# Fitting a nanobody to a helical DUF4351 surface

A lone tyrosine stands among aliphatic, polar and charged side chains on the largely helical site studied here. The target is a DUF4351 domain-containing protein from Cyanobacteriota, possibly just one domain of it.

Target sequence: MTPAVVKPSSWLTTGIRVEKVNNLNLFKFTDELGLRMQELLDKKKADSLTPEEAAQLEAIGELDVIFSYINAIIASQA

Starting nanobody: QVQLVESGGGLVQAGGSLRLSCAASGSLSRIREMGWYRQAPGKQRELVAAIFEGVGIVYADSVKGRFTLSRDNAKNTVYLQMNSLKPEDTAVYYCNVKDYEDYWGQGTQVTVSS

Predicted starting complex, target first:
């Protein structure tokens, strides 16, 4: 079975929200994506990730870095 | 599990320099972000500088040209060189490291006297 390719863009419509923090509009995970990420992290700690789950976690992690970078640019100008 | 060792804070005269370091150790996967935030009394915690894996470095506008962030990947250590320090830079400086989870240091005090 070939592992599915999971891209960060897979969550653009359902995984992203904007939250106002200290008068800045910052990008955050939705509650649903946040819970999914935590579920995958728990499995990683238990050494029980499947290859498909590992690919999902990597994609979510890449999305998280993108958010952090954009948020840092926003914050740097405040 | 994960430990952050911060060093380099202290008291310095305006115009002086300090170098902060933060070494990350423990059960870390792949470090995706490392940097420094600061918080002065009565103020909100703010970004100072951060390195994003495969992307680059972001500096707060208030520190550009005076502070330099660098990283030693072999030691999982980030350094903040702070030059031309001003009293406005007085704050507790917090190391931040992220693999998939956020880790924060205990904070180190930087005090810049006029």
């Amino acid at each position: 079975m070939t592992p599915a390719v999971v891209k960060p863009s897979s969550w653009l419509t359902t995984g992203i929200r904007v939250e106002k923090v200290n008068n800045l509009n910052l990008f955050k995970f939705t509650d649903e994506l946040g819970l999914r990420m935590q579920e995958l992290l728990d499995k990683k700690k238990a050494d029980s990730l499947t290859p498909e789950e590992a690919a999902q976690l990597e994609a979510i992690g890449e999305l998280d870095v993108i958010f952090s970078y954009i948020n840092a640019i926003i914050a740097s100008q405040a | 599990q994960v430990q952050l060792v911060e060093s380099g804070g202290g008291l310095v005269q305006a115009g002086g320099s300090l170098r902060l370091s933060c070494a990350a150790s423990g059960s870390l996967s792949r470090i995706r972000e490392m940097g420094w935030y600061r918080q002065a009394p009565g103020k909100q915690r703010e970004l100072v500088a951060a390195i994003f894996e495969g992307v680059g470095i972001v500096y707060a506008d208030s520190v550009k040209g005076r502070f330099t962030l660098s990283r030693d990947n072999a030691k999982n250590t980030v350094y903040l060189q702070m030059n031309s320090l001003k009293p406005e830079d007085t704050a507790v400086y917090y190391c931040n490291v992220k693999d998939y989870e956020d880790y924060w240091g205990q904070g180190t005090q930087v005090t810049v006297s006029s």

Every structure and binding outcome here is computed, and none is measured. Numbering runs sequentially along each chain, not by an antibody scheme. Replacements are always in the binder, and each trial modifies the running best, initially the starting nanobody.

## The three CDR loops

Problem 1. Binder V55 rests on target Y69, while binder Y100 lies against target M37, L41, L57 and G61 and hydrogen-bonds to E58. Give me a call on V55D+Y100W: keep, cut, or indifferent?

Solution. Cut; predicted binding worsens sharply. No reliable pose emerges. A carboxylate against the target's ring may be costly, but neither replacement is tested alone.

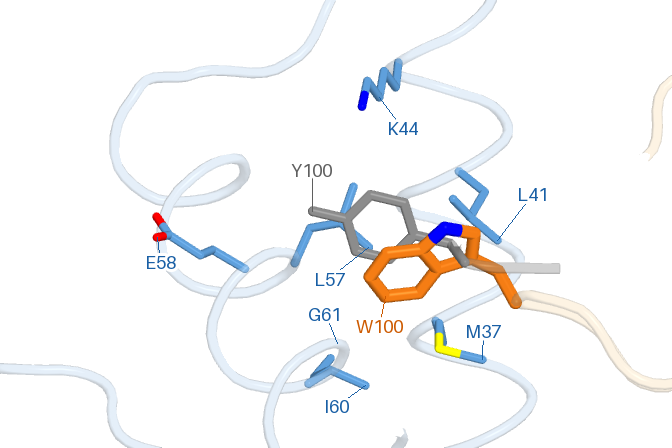
Y100W near target M37, L41, L57 and G61, with the old side chain gray, the new one orange and target residues blue. In every panel, a dashed line is a polar contact in that particular model; the text goes by what most predictions agree on, which may be fewer bonds.

Problem 2. Binder R30 forms a salt bridge with target E58. Binder F52 and V58 share target Y69 and A72, also reaching S68 and I73 respectively. Is R30N+F52K+V58D an improvement or a regression over the running best?

Solution. A large predicted regression. The pose becomes uncertain, plausibly because charges land on a mostly nonpolar patch.

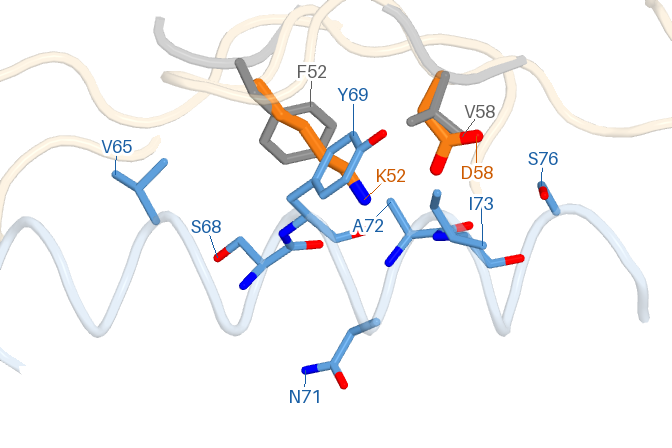
F52K+V58D, overlaid on the earlier pose, near target S68, Y69, A72 and I73.

Problem 3. Binder R32 pairs with target E58 and touches G61 and V65; binder Y100 occupies the patch around target L41. Does R32K+Y100R push affinity up or down?

Solution. Far down, in the prediction. No dependable placement remains, and arginine probably suits that hydrophobic patch poorly.

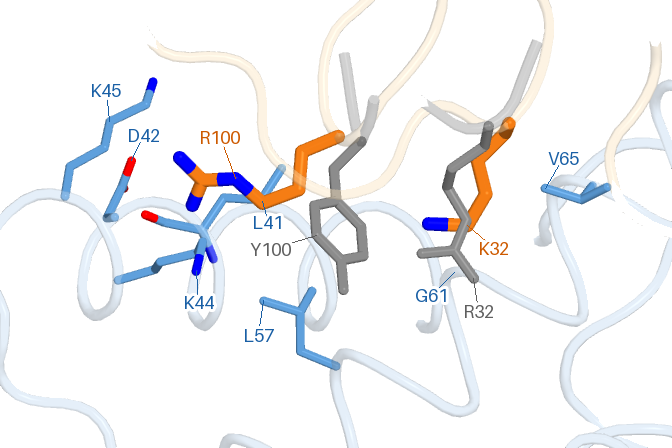
R32K+Y100R, overlaid on the earlier pose, near target L41, L57, G61 and V65.

Problem 4. Binder S29 grazes target K44, binder F52 covers target S68, Y69 and A72, and binder D102 has no lasting contact. Your call on S29F+F52Y+D102S: keep, cut, or indifferent?

Solution. Keep; predicted binding improves, making this the running best. Binder F29 lies against target L41, K44 and K45, and binder Y52 adds target V65, although binder D61 loses its backbone hydrogen bond to target S76. The added packing may explain the gain, but no replacement is isolated.

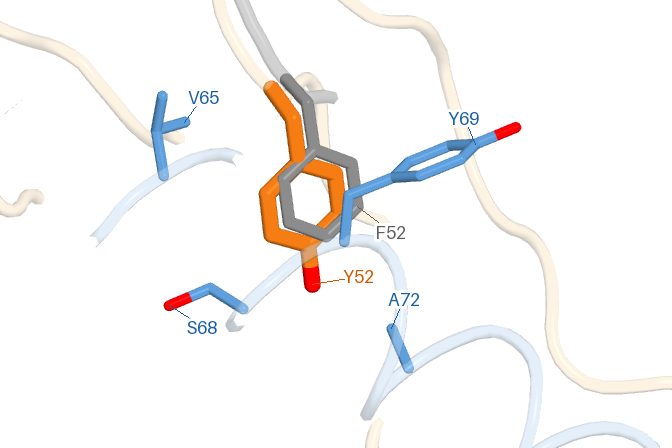
F52Y beside target V65, S68, Y69 and A72.

Problem 5. Binder R32 pairs with target E58 and lies along G61, E62 and V65; binder Y59 brushes target S76. Is R32M+Y59R an improvement or a regression?

Solution. A predicted improvement, and both replacements carry forward. Binder M32 retains target G61 and V65, while binder R59 still only brushes S76. Binder R30 moves its salt bridge to target E62 and hydrogen-bonds to the E58 backbone, and binder D61 regains its bond. Nonpolar packing may be all that position 32 needs.

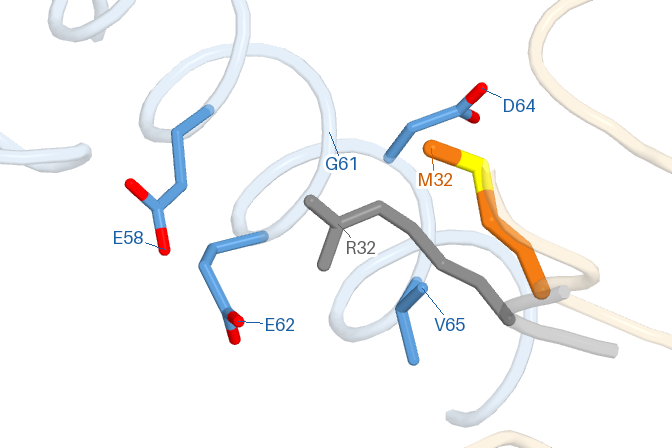
R32M near target E58, G61, E62 and V65.

## The hydrophobic patches under CDR2 and CDR3

Problem 6. Binder Y52 and V58 share target Y69 and A72, and binder Y100 now hydrogen-bonds to the target L57 backbone. I'd welcome your opinion on whether Y52F+V58F+Y100W pushes affinity up or down.

Solution. Steeply down, as modelled. Binder W100 preserves the tyrosine's contacts, and binder F52 trades target A72 for V65. Binder F58 leaves target Y69 for S76, while binder L47 and D61 lose their contacts. Excess bulk at 58 is a plausible cause.

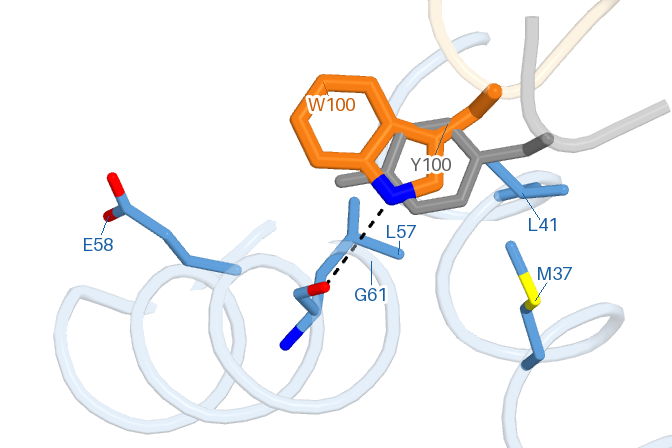
Y100W against target M37, L41, L57 and G61.

Problem 7. Binder R30 holds target E58 and E62, and binder Y100 covers target M37, L41, L57 and G61. Give me a call on R30K+Y100R: keep, cut, or indifferent?

Solution. Cut; computed binding is far worse. No trustworthy pose results. Lysine preserves the charge at 30, so suspicion falls more on arginine among nonpolar residues.

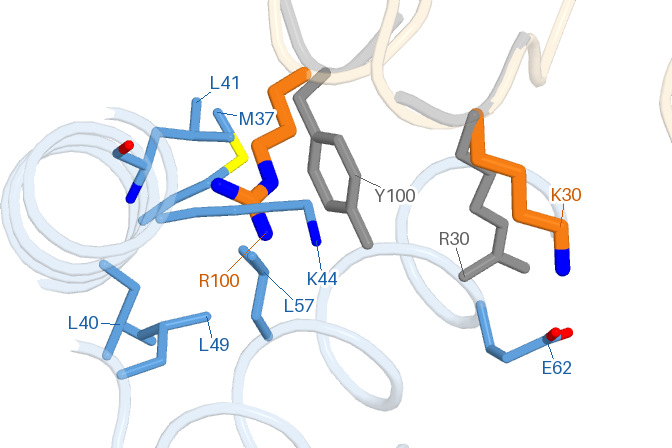
R30K+Y100R, overlaid on the earlier pose, near target M37, L41, L57 and E62.

Problem 8. Binder F29 leans on target K44 and K45, binder Y52 on target Y69, and binder Y100 on target L41. Is F29V+Y52R+Y100R an improvement or a regression?

Solution. A severe predicted regression. The placement is unresolved, perhaps because aromatic packing is removed across the interface.

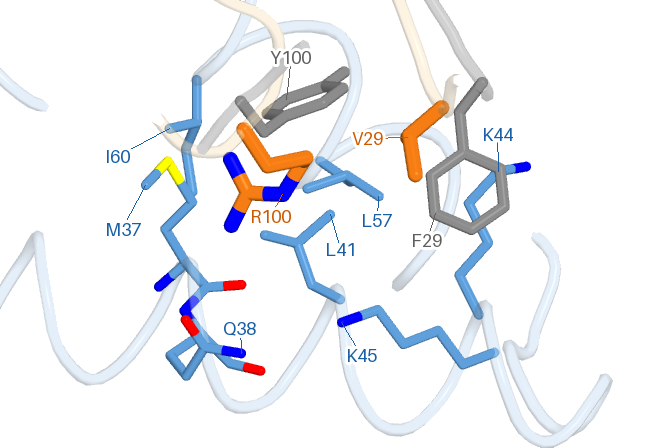
F29V+Y100R, overlaid on the earlier pose, near target L41, K44, K45 and L57.

Problem 9. Binder R30, Y52 and Y100 meet the target around E62, Y69 and L57 respectively. Does R30K+Y52H+Y100M move affinity up or down?

Solution. Predicted affinity falls a long way. With no credible pose, contacts cannot say why, though flexible methionine may substitute poorly for a flat ring.

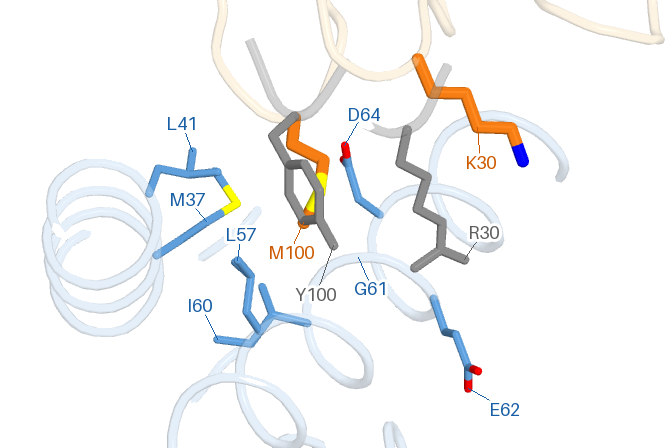
R30K+Y100M near target M37, L41, L57 and E62.

Problem 10. Binder R30 bonds to target E62 and the E58 backbone; binder Y52 covers target S68, Y69 and A72. Your call on R30S+Y52F: keep, cut, or indifferent?

Solution. Cut; expected binding worsens. Binder F52 keeps the same packing, but binder S30 makes no stable contact and Y100 loses its hydrogen bond. The missing arginine is the likelier cause.

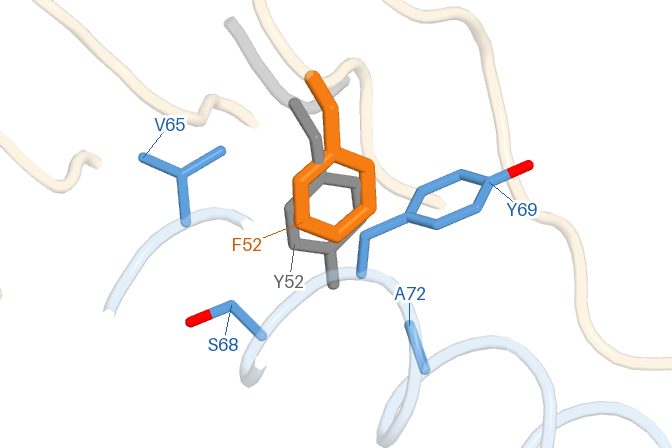
Y52F beside target V65, S68, Y69 and A72.

Problem 11. Binder F29, Y52 and Y100 present rings to target K44, Y69 and L41 respectively. Is F29L+Y52W+Y100E an improvement or a regression?

Solution. A large computed regression. The complex has no settled geometry. Glutamate probably fares badly in a nonpolar patch bordered by target E58 and D64.

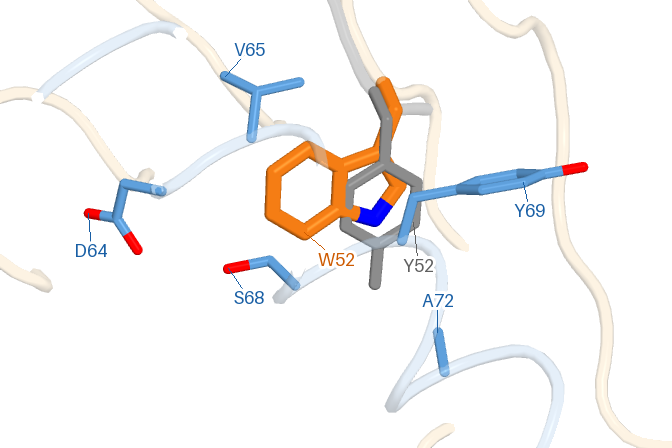
Y52W, overlaid on the earlier pose, near target V65, S68, Y69 and A72.

Problem 12. Binder Y52 rests on target Y69, binder R59 skims target S76, and binder Y100 hydrogen-bonds to target L57. Does Y52F+R59M+Y100F push affinity up or down?

Solution. Neither direction, the prediction suggests, so the running best stays. Binder F52 and M59 keep their predecessors' contacts, and binder F100 loses the hydrogen bond but adds target I60. The rings seem to matter more than their hydroxyls.

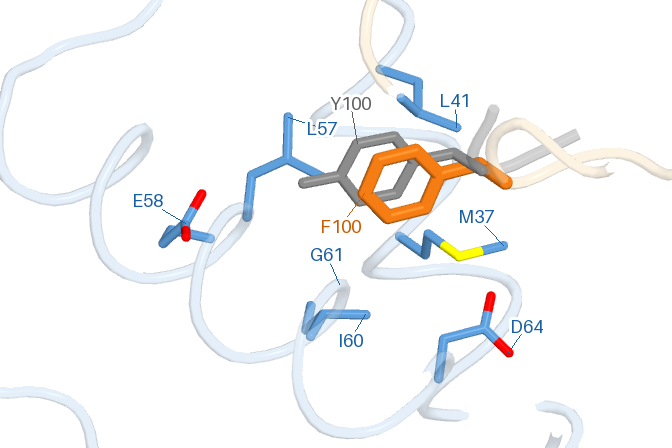
Y100F against target M37, L41, L57, I60 and G61.

## The charged residues and their neighbors

Problem 13. Binder R30 pairs with target E62, and binder Y52 spans target S68, Y69 and A72. Give me a call on R30D+Y52L: keep, cut, or indifferent?

Solution. Cut; modelled binding drops steeply. No reliable pose is found. Aspartate likely repels the target's glutamates, and leucine may cover less of the helix.

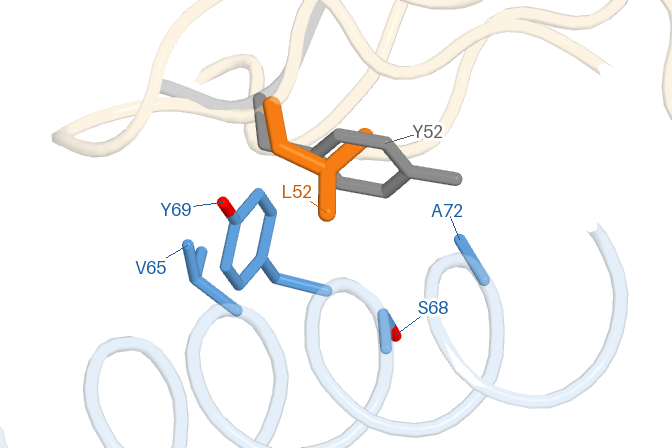
Y52L, overlaid on the earlier pose, near target V65, S68, Y69 and A72.

Problem 14. Binder E53 grazes target V65, binder Y100 sits against target L41 and L57, and binder E101 pairs with target K45. Is E53Q+Y100K+E101I an improvement or a regression?

Solution. A major predicted regression. The pose is uncertain, possibly because a salt bridge disappears while a charge enters the hydrophobic patch.

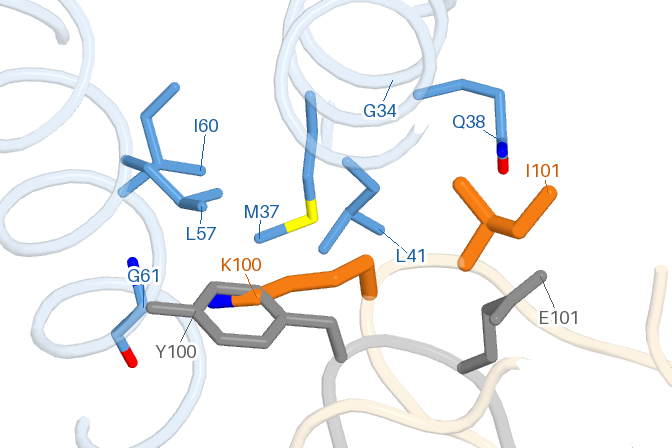
Y100K+E101I near target M37, Q38, L41 and L57.

Problem 15. Binder R30 engages target E62, while binder Y52 and Y100 cover target A72 and G61 respectively. Would R30K+Y52W+Y100P send affinity up or down?

Solution. Far down, by prediction. No convincing placement emerges. Proline removes the aromatic surface and may also distort CDR3.

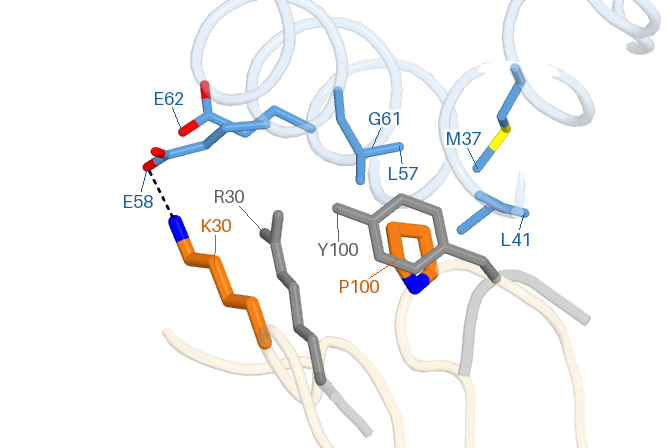
R30K+Y100P near target L41, L57, E58 and E62.

Problem 16. Binder R30 and Y100 bond to the target backbone at E58 and L57, and binder Y52 touches target Y69. Your call on R30Q+Y52T+Y100V: keep, cut, or indifferent?

Solution. Cut; predicted binding is much weaker. The pose is unresolved, and short branched side chains probably cannot reach what the rings cover.

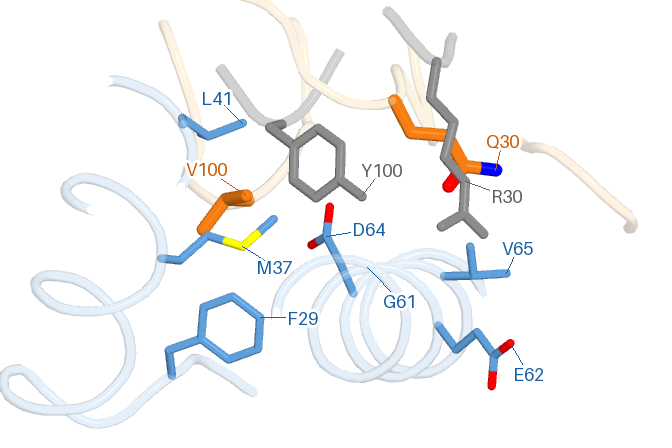
R30Q+Y100V near target M37, L41, G61 and E62.

## CDR2 along the target's last helix

Problem 17. Binder F29 lies on target K44 and K45, and binder V58 nestles among target Y69, A72 and I73. Is F29T+V58Y an improvement or a regression?

Solution. A large modelled regression. Binder T29 hydrogen-bonds to target K44. Binder Y58 touches target A72 and S76 but loses Y69 and I73, and binder L47 and D61 lose their contacts. The resemblance to trial 6 suggests that a ring at 58 displaces the neighboring framework.

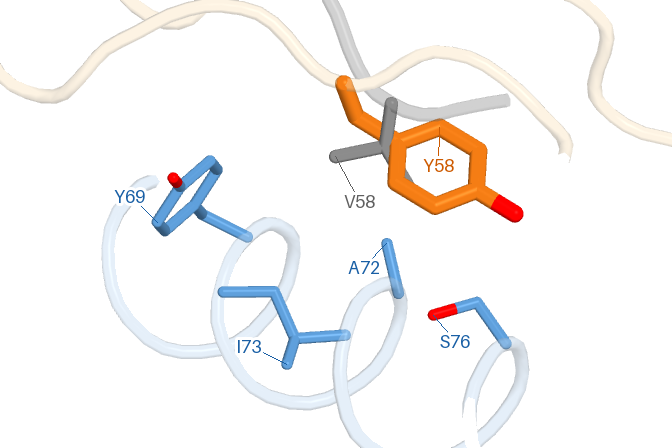
V58Y beside target Y69, A72, I73 and S76.

Problem 18. Binder V55 touches target Y69, and binder R59 just reaches target S76. I'd welcome your opinion on whether V55W+R59Y pushes affinity up or down.

Solution. Up, in the prediction, and both replacements are kept. Binder W55 spans target I66 and Y69, binder Y59 remains marginal, and binder F29 regains target L41. The broad indole is the likelier contributor, though it is not tested alone.

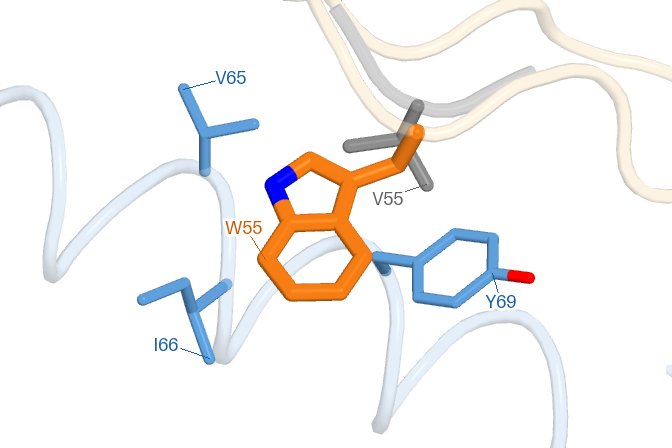
V55W beside target V65, I66 and Y69.

## The whole interface

The overall best design carries S29F+R32M+F52Y+V55W+D102S, with position 59 back at its original tyrosine. It is predicted to bind far better than the start, and its modelled interface is moderately confident.

Final nanobody: QVQLVESGGGLVQAGGSLRLSCAASGSLFRIMEMGWYRQAPGKQRELVAAIYEGWGIVYADSVKGRFTLSRDNAKNTVYLQMNSLKPEDTAVYYCNVKDYESYWGQGTQVTVSS

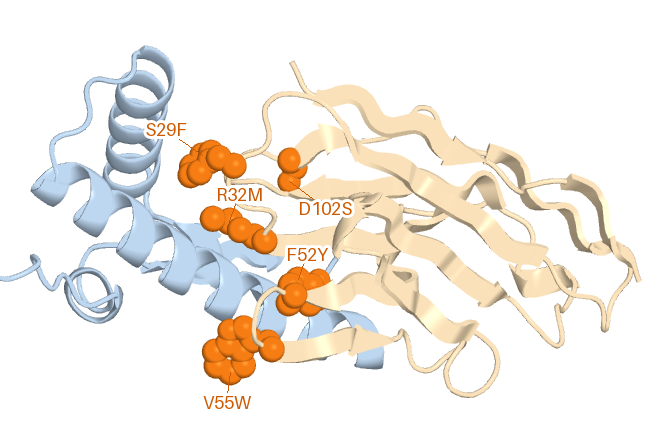
The final complex, with the target pale blue, the binder pale orange and side chains that differ from the start as orange spheres.

Because replacements always come in groups, the preferences at single positions are inferences. The predictions favor tyrosine or phenylalanine at binder 100, over target M37, L41, L57 and G61, and at binder 52, over target S68, Y69 and A72. They also favor phenylalanine at 29 against target L41 and K44, methionine at 32 over target G61 and V65, tryptophan at 55 against target I66 and Y69, and a compact valine at 58.

Around this packing, the favored designs keep binder R30 near target E58 and E62. They also retain binder K98 with target D64 and binder E101 with target K45, though neither pairing is tested alone. The predictions disfavor designs with charged or non-aromatic residues at 52 or 100, rings at 58, aspartate at 55 or 58, or a short or acidic side chain at 30.